User: The target is KWG Leptospira, from Moraxella: MKIRISLNGEWRQLKKDGKYGVINKTGKVLIPFEYDSYLFPIAKGIFMIEVNGKYGAISDDGRVLIPIQYDFISEFYHDVAKVELNGETFYIDKQGNRLP

The starting binder is a 121-residue nanobody: QVQLQESGGGLVQPGGSLRLSCAASGRLSNIYWMSWFRQAPGKEREFVAVAFKLEGNTFYADSVQGRFTVSRDDAKNTVYLQMNSLKPEDTAVYYCAIVADGPDGLAKRYWGQGTQVTVSS

Co-folded model of the target and the binder:
Amino acid sequence: MKIRISLNGEWRQLKKDGKYGVINKTGKVLIPFEYDSYLFPIAKGIFMIEVNGKYGAISDDGRVLIPIQYDFISEFYHDVAKVELNGETFYIDKQGNRLP
Amino acid sequence: QVQLQESGGGLVQPGGSLRLSCAASGRLSNIYWMSWFRQAPGKEREFVAVAFKLEGNTFYADSVQGRFTVSRDDAKNTVYLQMNSLKPEDTAVYYCAIVADGPDGLAKRYWGQGTQVTVSS
């Protein structure tokens, strides 16, 4: 099954064999088809990823920036995102470092 | 508690337009995402459109890009879907969904009950 989602015409999100991934406009796979839900863009070049109800973040070059571990991750605003883990909330940067 | 109420569905001819609304009520803070999904008979629920809180960003499924417009009114906790140039393949139950902080301060996804859109001559 194929689901296409376009963001400003620059790349496309597809679903293949029940998993989501991202290709660029030339068809090159940017993010492998390994994720359980739609990859929301949460910053420029950064997508939210989800496996088994846990969340992380991956760059558009396919590198995982924030390991999948959180119950929730917000979009980034001024390079900071809110995350939840086991009923607690705190903030992280784009490299996954916890902030005060 | 938190409830989502969709409205605006109905029967329309191909090429026609409909405007869906979804109002969120209850104890909510920080509505991060307001979105629309749809489910046709015998198919999986699929993403249609989302309006983010920050920067006013919107994103659309490729199948509706250019025909549908999502918007949100944060003062009314309401998301809208303007559907133009409707086609028979747009026939589905349309669901709103939000991701917001609930009464306990933790983010949760809330779903509406759905509104039927039927595009038929």
């Amino acid at each position: 099954m194929k689901i296409r989602i376009s963001l400003n015409g620059e790349w496309r999100q597809l679903k293949k064999d029940g998993k989501y991934g991202v290709i660029n406009k030339t068809g090159k796979v940017l993010i492998p088809f390994e994720y359980d839900s739609y990859l929301f863009p949460i910053a420029k070049g950064i997508f939210m990823i989800e496996v088994n109800g846990k969340y992380g973040a991956i760059s558009d070059d396919g590198r995982v920036l924030i390991p999948i571990q959180y119950d929730f991750i917000s979009e980034f605003y001024h390079d900071v995102a809110k995350v939840e883990l086991n009923g607690e909330t705190f903030y992280i940067d784009k490299q996954g470092n916890r902030l005060p | 508690q938190v409830q989502l109420q969709e409205s605006g569905g109905g029967l329309v001819q191909p090429g026609g337009s409909l405007r869906l609304s979804c109002a969120a009520s209850g104890r909510l803070s920080n509505i991060y995402w307001m979105s629309w999904f749809r489910q046709a008979p015998g198919k999986e629920r699929e993403f249609v459109a989302v309006a983010f809180k920050l920067e006013g960003n919107t994103f659309y499924a490729d199948s509706v890009q250019g025909r549908f417009t999502v918007s949100r009114d944060d003062a009314k906790n309401t998301v809208y879907l303007q559907m133009n140039s409707l086609k028979p393949e747009d026939t589905a139950v349309y669901y709103c969904a939000i991701v917001a902080d609930g009464p306990d301060g933790l983010a949760k996804r809330y779903w509406g009950q759905g509104t039927q859109v039927t595009v038929s001559s």

Where do they meet?

Expert: On a patch of target strands and loops. Numbering runs sequentially along each chain, and residues are the nanobody's unless marked as target. W33, F47, V50, F52 and F59 cover a hydrophobic area around target Y38, F40 and P41, while Y32, V99 and A107 gather on target F72. Charged target residues E75, K82 and E84 also meet the CDR loops. All structures and binding outcomes here are computed, and none is measured.

User: What does W33R do in the first round?

Expert: The score is about level, so the parent sequence stays. In CDR1, tryptophan lies against target F40, M48 and F72. Arginine instead forms a salt bridge with target E75, and the pose shifts. The charge pair may offset the lost packing.

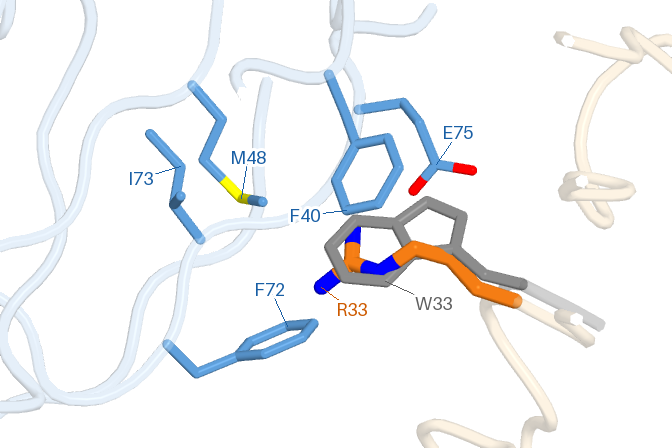
W33R near target F40, M48, F72 and E75, with the old side chain gray, the new one orange and target residues blue. Only one of the repeated predictions is pictured each time, with dashes for its possible hydrogen bonds; some don't hold up in repeat predictions, and the text doesn't count them.

User: What about R109K?

Expert: It is favored by the calculation and enters the parent sequence. This CDR3 substitution keeps the positive charge, and neither side chain has a steady target partner, so the contacts don't explain the gain.

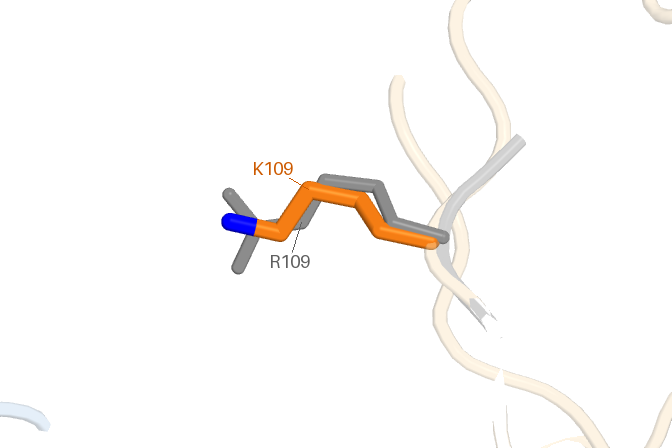
R109K, with no target residue close enough to draw.

User: And L106N?

Expert: The design is far less likely to bind, by the model, and L106 stays. This CDR3 leucine rests on target E84 and G87. Asparagine is polar and probably a poor replacement for that nonpolar surface, though the variant has no reliable structure to inspect.

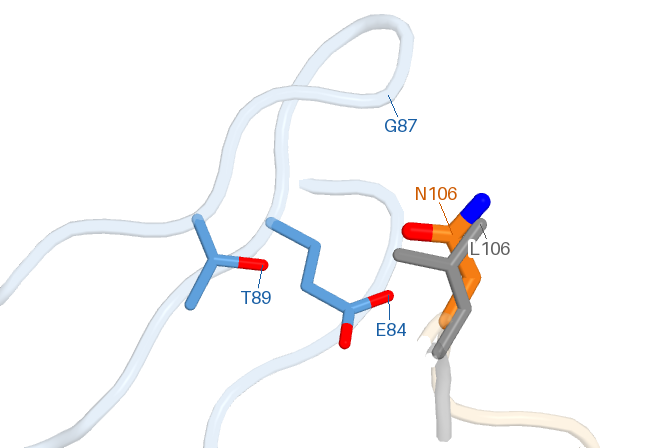
L106N beside target E84, G87 and T89.

User: How does F59N/D101A fare?

Expert: It is heavily disfavored by the calculation and is dropped. In the parent sequence, F59 in CDR2 lies against target I5 and P41, and D101 in CDR3 forms a salt bridge with target K82. With both ring and charge gone, the nanobody cannot be placed with confidence. This round cannot separate the two losses.

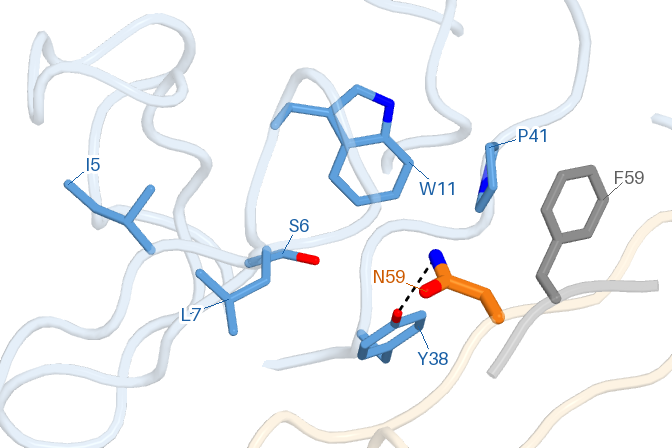
F59N among target I5, L7, W11, Y38 and P41.

User: What happens with V50I/A107L?

Expert: The modelled interaction gets much weaker, and neither is kept. V50 in CDR2 grazes target F40, while A107 in CDR3 sits on target F72 and makes a backbone hydrogen bond to target E84. Both substitutions add bulk, so crowding is plausible, but no dependable pose emerges to show it.

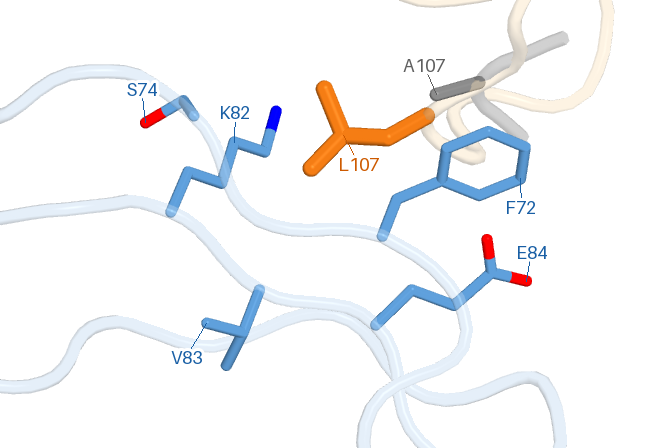
A107L near target F72, S74, K82 and E84.

User: And W33R/L54I?

Expert: The pair is superior by the score and joins the parent sequence. R33 keeps tryptophan's contacts with target F40 and M48, loses target F72, and hydrogen-bonds to the backbone of target I73. In CDR2, I54 still touches target E75 and Y77, without leucine's backbone hydrogen bond. Elsewhere, V50 settles on target F40, and framework D62 and Q65 reach target L14 and N8, respectively. W33R alone was neutral earlier, suggesting that L54I or the combination matters.

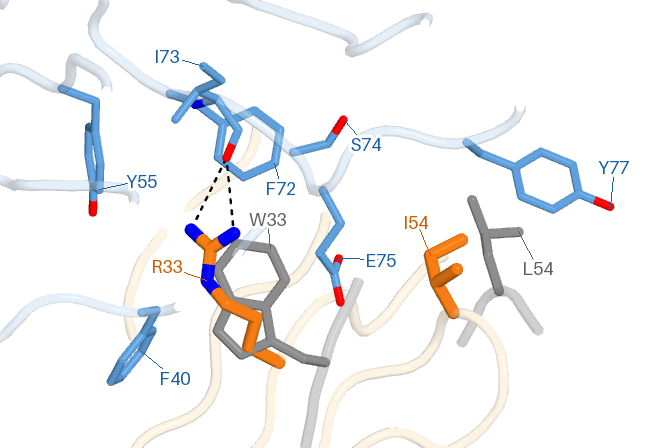
W33R/L54I with target F40, F72, I73, E75 and Y77.

User: What comes of Y32F/T58L?

Expert: Binding becomes less likely, by the model, so both are discarded. In CDR1, phenylalanine stays on target F72 and adds target S74, but lacks the hydroxyl that bonded to target K82. In CDR2, T58 brushes target N8, whereas leucine finds no steady partner. R33 also loses its bond to target I73. The missing hydroxyl is a plausible cause, though it isn't isolated.

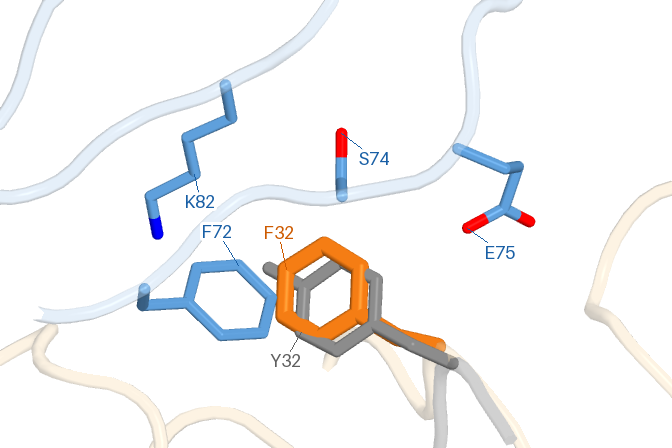
Y32F beside target F72, S74, E75 and K82.

User: What does E55T do?

Expert: The modelled interaction gets stronger, and T55 is carried forward. The CDR2 glutamate only skims target K2 and I3. Threonine nestles against target E75 and hydrogen-bonds to it through both backbone and side chain. Those bonds, and removing a negative charge near an acidic residue, probably outweigh the contacts lost elsewhere, including R33's bond to target I73.

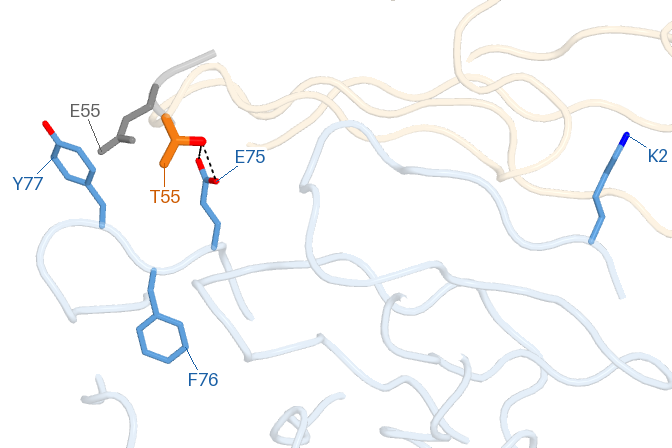
E55T with target K2, E75, F76 and Y77.

User: How about V50I alone?

Expert: It is inferior by the score, so valine remains. Isoleucine presses more fully on target F40 and several contacts appear elsewhere, but D62 leaves target L14. The extra methyl group may disturb how the nanobody sits. Both designs with I50 fare worse, which fits limited room here.

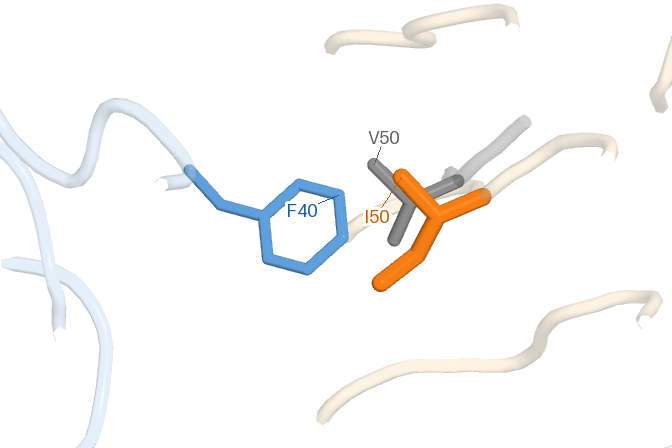
V50I beside target F40.

User: And P103S?

Expert: The calculation has no real preference, and proline stays. Neither residue holds a contact with the target, and CDR3 appears not to need proline's rigidity at this position.

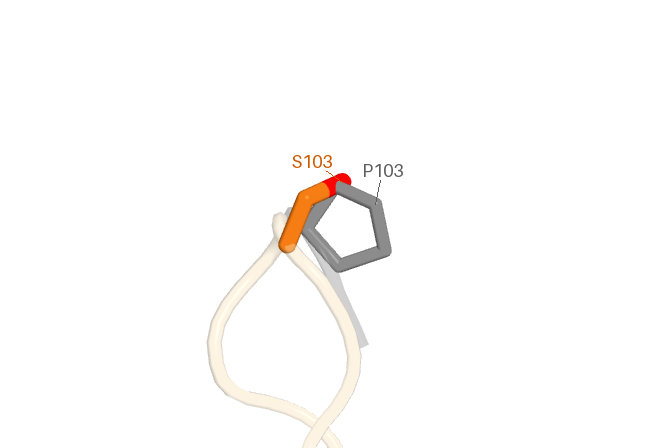
P103S, with no target residue near enough to show.

User: What about D101S?

Expert: Binding is about as likely as before, by the model, and D101 is retained. Serine gives up the salt bridge to target K82, but also removes a negative charge close to target E84. These effects may cancel, and new contacts, including a salt bridge from K109 to target E50, may compensate too.

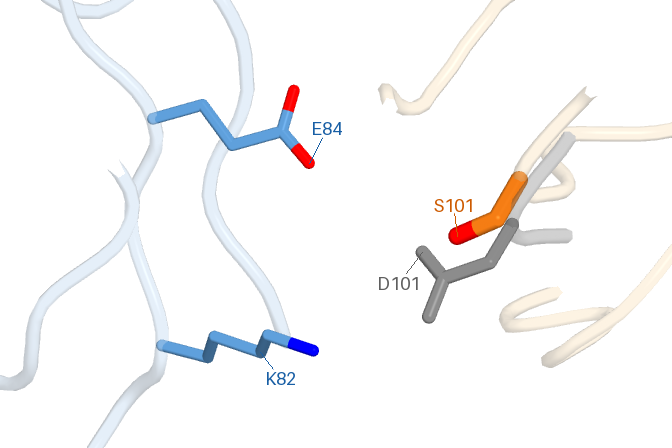
D101S near target K82 and E84.

User: How does L106F/K108R compare?

Expert: It roughly ties by the score and isn't adopted. Phenylalanine covers target E84 and G87 as leucine does, while neither lysine nor arginine at CDR3 position 108 engages the target steadily. Set beside L106N, this suggests that position 106 needs hydrophobic bulk more than one exact shape.

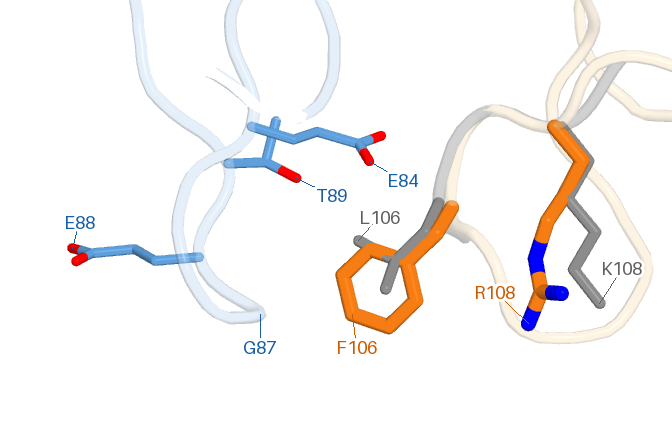
L106F/K108R with target E84, G87, E88 and T89.

User: And G105E?

Expert: The modelled interaction is essentially unchanged, so glycine stays. Either residue only grazes target E84 from CDR3. The added acid presumably lies too far out to cause much repulsion.

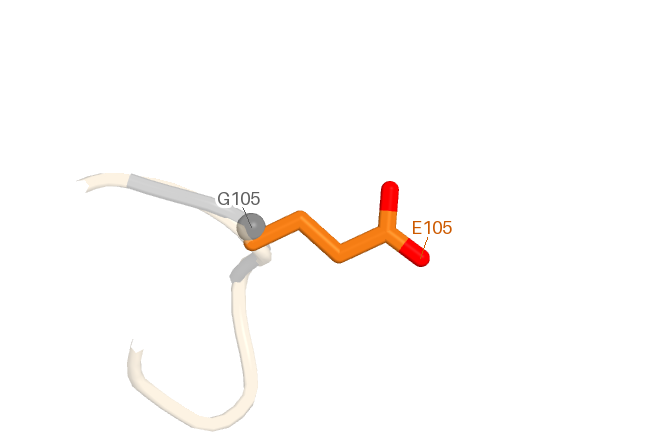
G105E, with no target residue within drawing range.

User: What does F52S do?

Expert: It is disfavored by the calculation, and F52 is kept. The CDR2 ring spans target F40 and E75. Serine hydrogen-bonds to target E75 but loses target F40, while R33 trades target M48 for a salt bridge with target E75. The new polar contacts apparently cannot repay the lost hydrophobic packing.

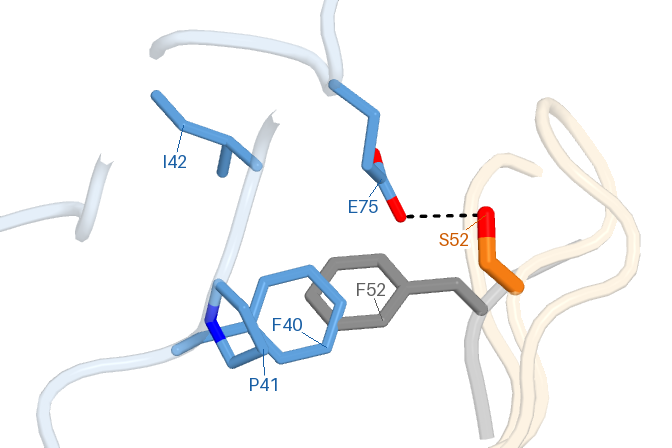
F52S among target F40, P41, I42 and E75.

User: What about D101R?

Expert: The score holds about steady, leaving the parent sequence as it is. Reversing the charge swaps the partners: arginine pairs with target E84 and sits near the like charge of target K82. Either charge thus meets both attraction and repulsion, which may be why aspartate, serine and arginine fare alike.

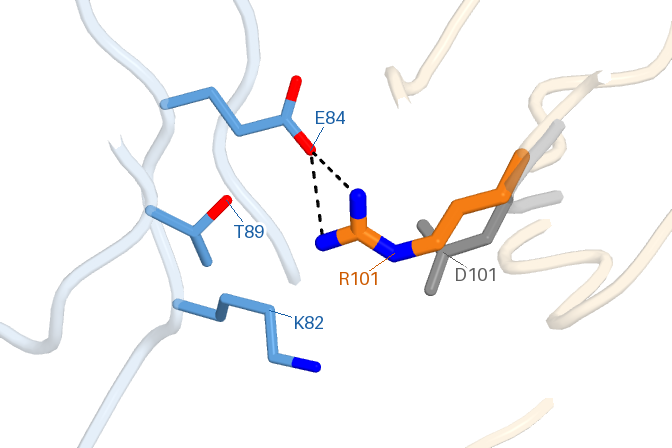
D101R near target K82, E84 and T89.

User: And T55N?

Expert: The modelled interaction weakens, so threonine remains. Asparagine keeps neither the hydrogen bonds nor the packing with target E75. Polarity alone seems insufficient, and threonine's short, branched side chain probably holds its hydroxyl where the target can use it.

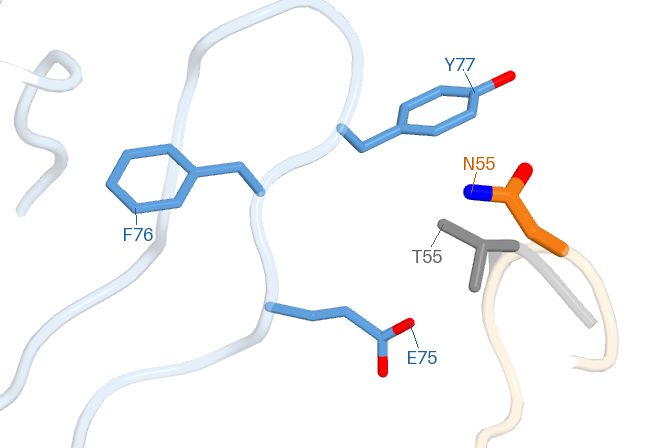
T55N beside target E75, F76 and Y77.

User: How does P103S/L106F fare?

Expert: It is neither favored nor disfavored by the calculation, and isn't carried forward. Position 103 still has no steady partner, and F106 preserves leucine's contacts with target E84 and G87. This agrees with the earlier rounds containing these substitutions.

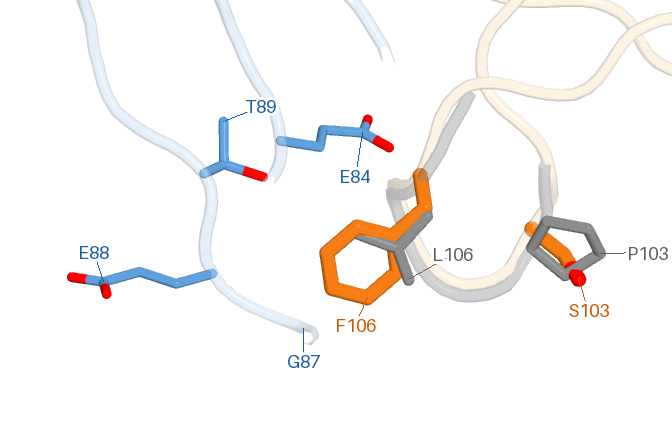
P103S/L106F with target E84, G87, E88 and T89.

User: And K53R/K108R?

Expert: The model finds binding about equally likely, so the parent sequence stands. Both substitutions conserve charge. Position 53 in CDR2 brushes target E75 with either side chain, and position 108 remains without a steady contact.

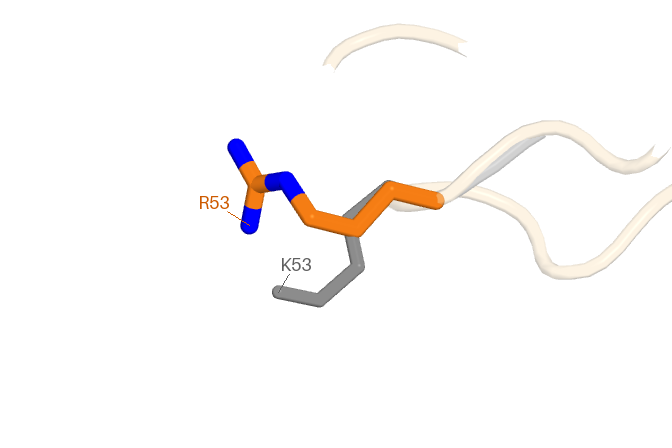
K53R, with no target residue close enough to appear.

User: Which design is best overall?

Expert: The one carrying W33R/L54I/E55T/R109K: QVQLQESGGGLVQPGGSLRLSCAASGRLSNIYRMSWFRQAPGKEREFVAVAFKITGNTFYADSVQGRFTVSRDDAKNTVYLQMNSLKPEDTAVYYCAIVADGPDGLAKKYWGQGTQVTVSS

It is far superior to the start by the score, and its interface is predicted with confidence.

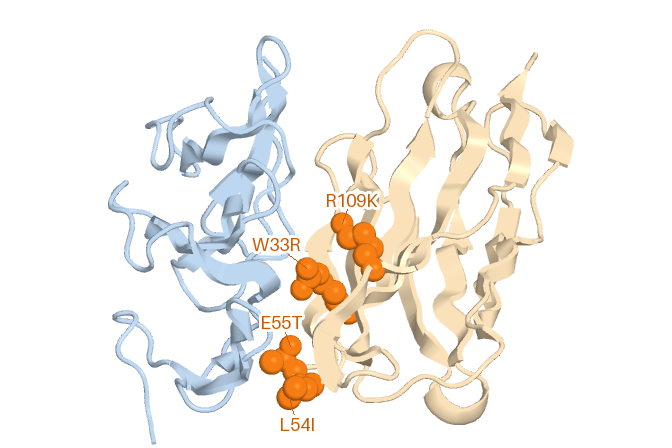
The whole final complex, with the target pale blue, the binder pale orange and side chains that differ from the start as orange spheres.

User: What does this target want from a binder?

Expert: The predictions favor hydrophobic cover combined with well-placed hydrogen bonds. Aromatic F47, F52 and F59 cover target Y38, F40, P41 and W11. Y32, V99 and A107 surround target F72, with the tyrosine also bonding to target K82. R33 and I54, favored as a pair, meet target M48 and Y77, respectively. Several of these roles rest on contacts or paired substitutions only.

The clearest preferences are a ring at 52, threonine at 55 facing target E75, a large hydrophobic residue at 106 against target E84 and G87, and valine over isoleucine at 50. Lysine is favored at 109 for no visible reason. Positions 53, 101, 103, 105 and 108 tolerate the changes made in the neutral rounds.

The predictions argue against serine at 52, asparagine at 55 or 106, and the pairs F59N/D101A, V50I/A107L and Y32F/T58L. Across these rounds, an added salt bridge or extra bulk does not by itself strengthen the modelled interaction.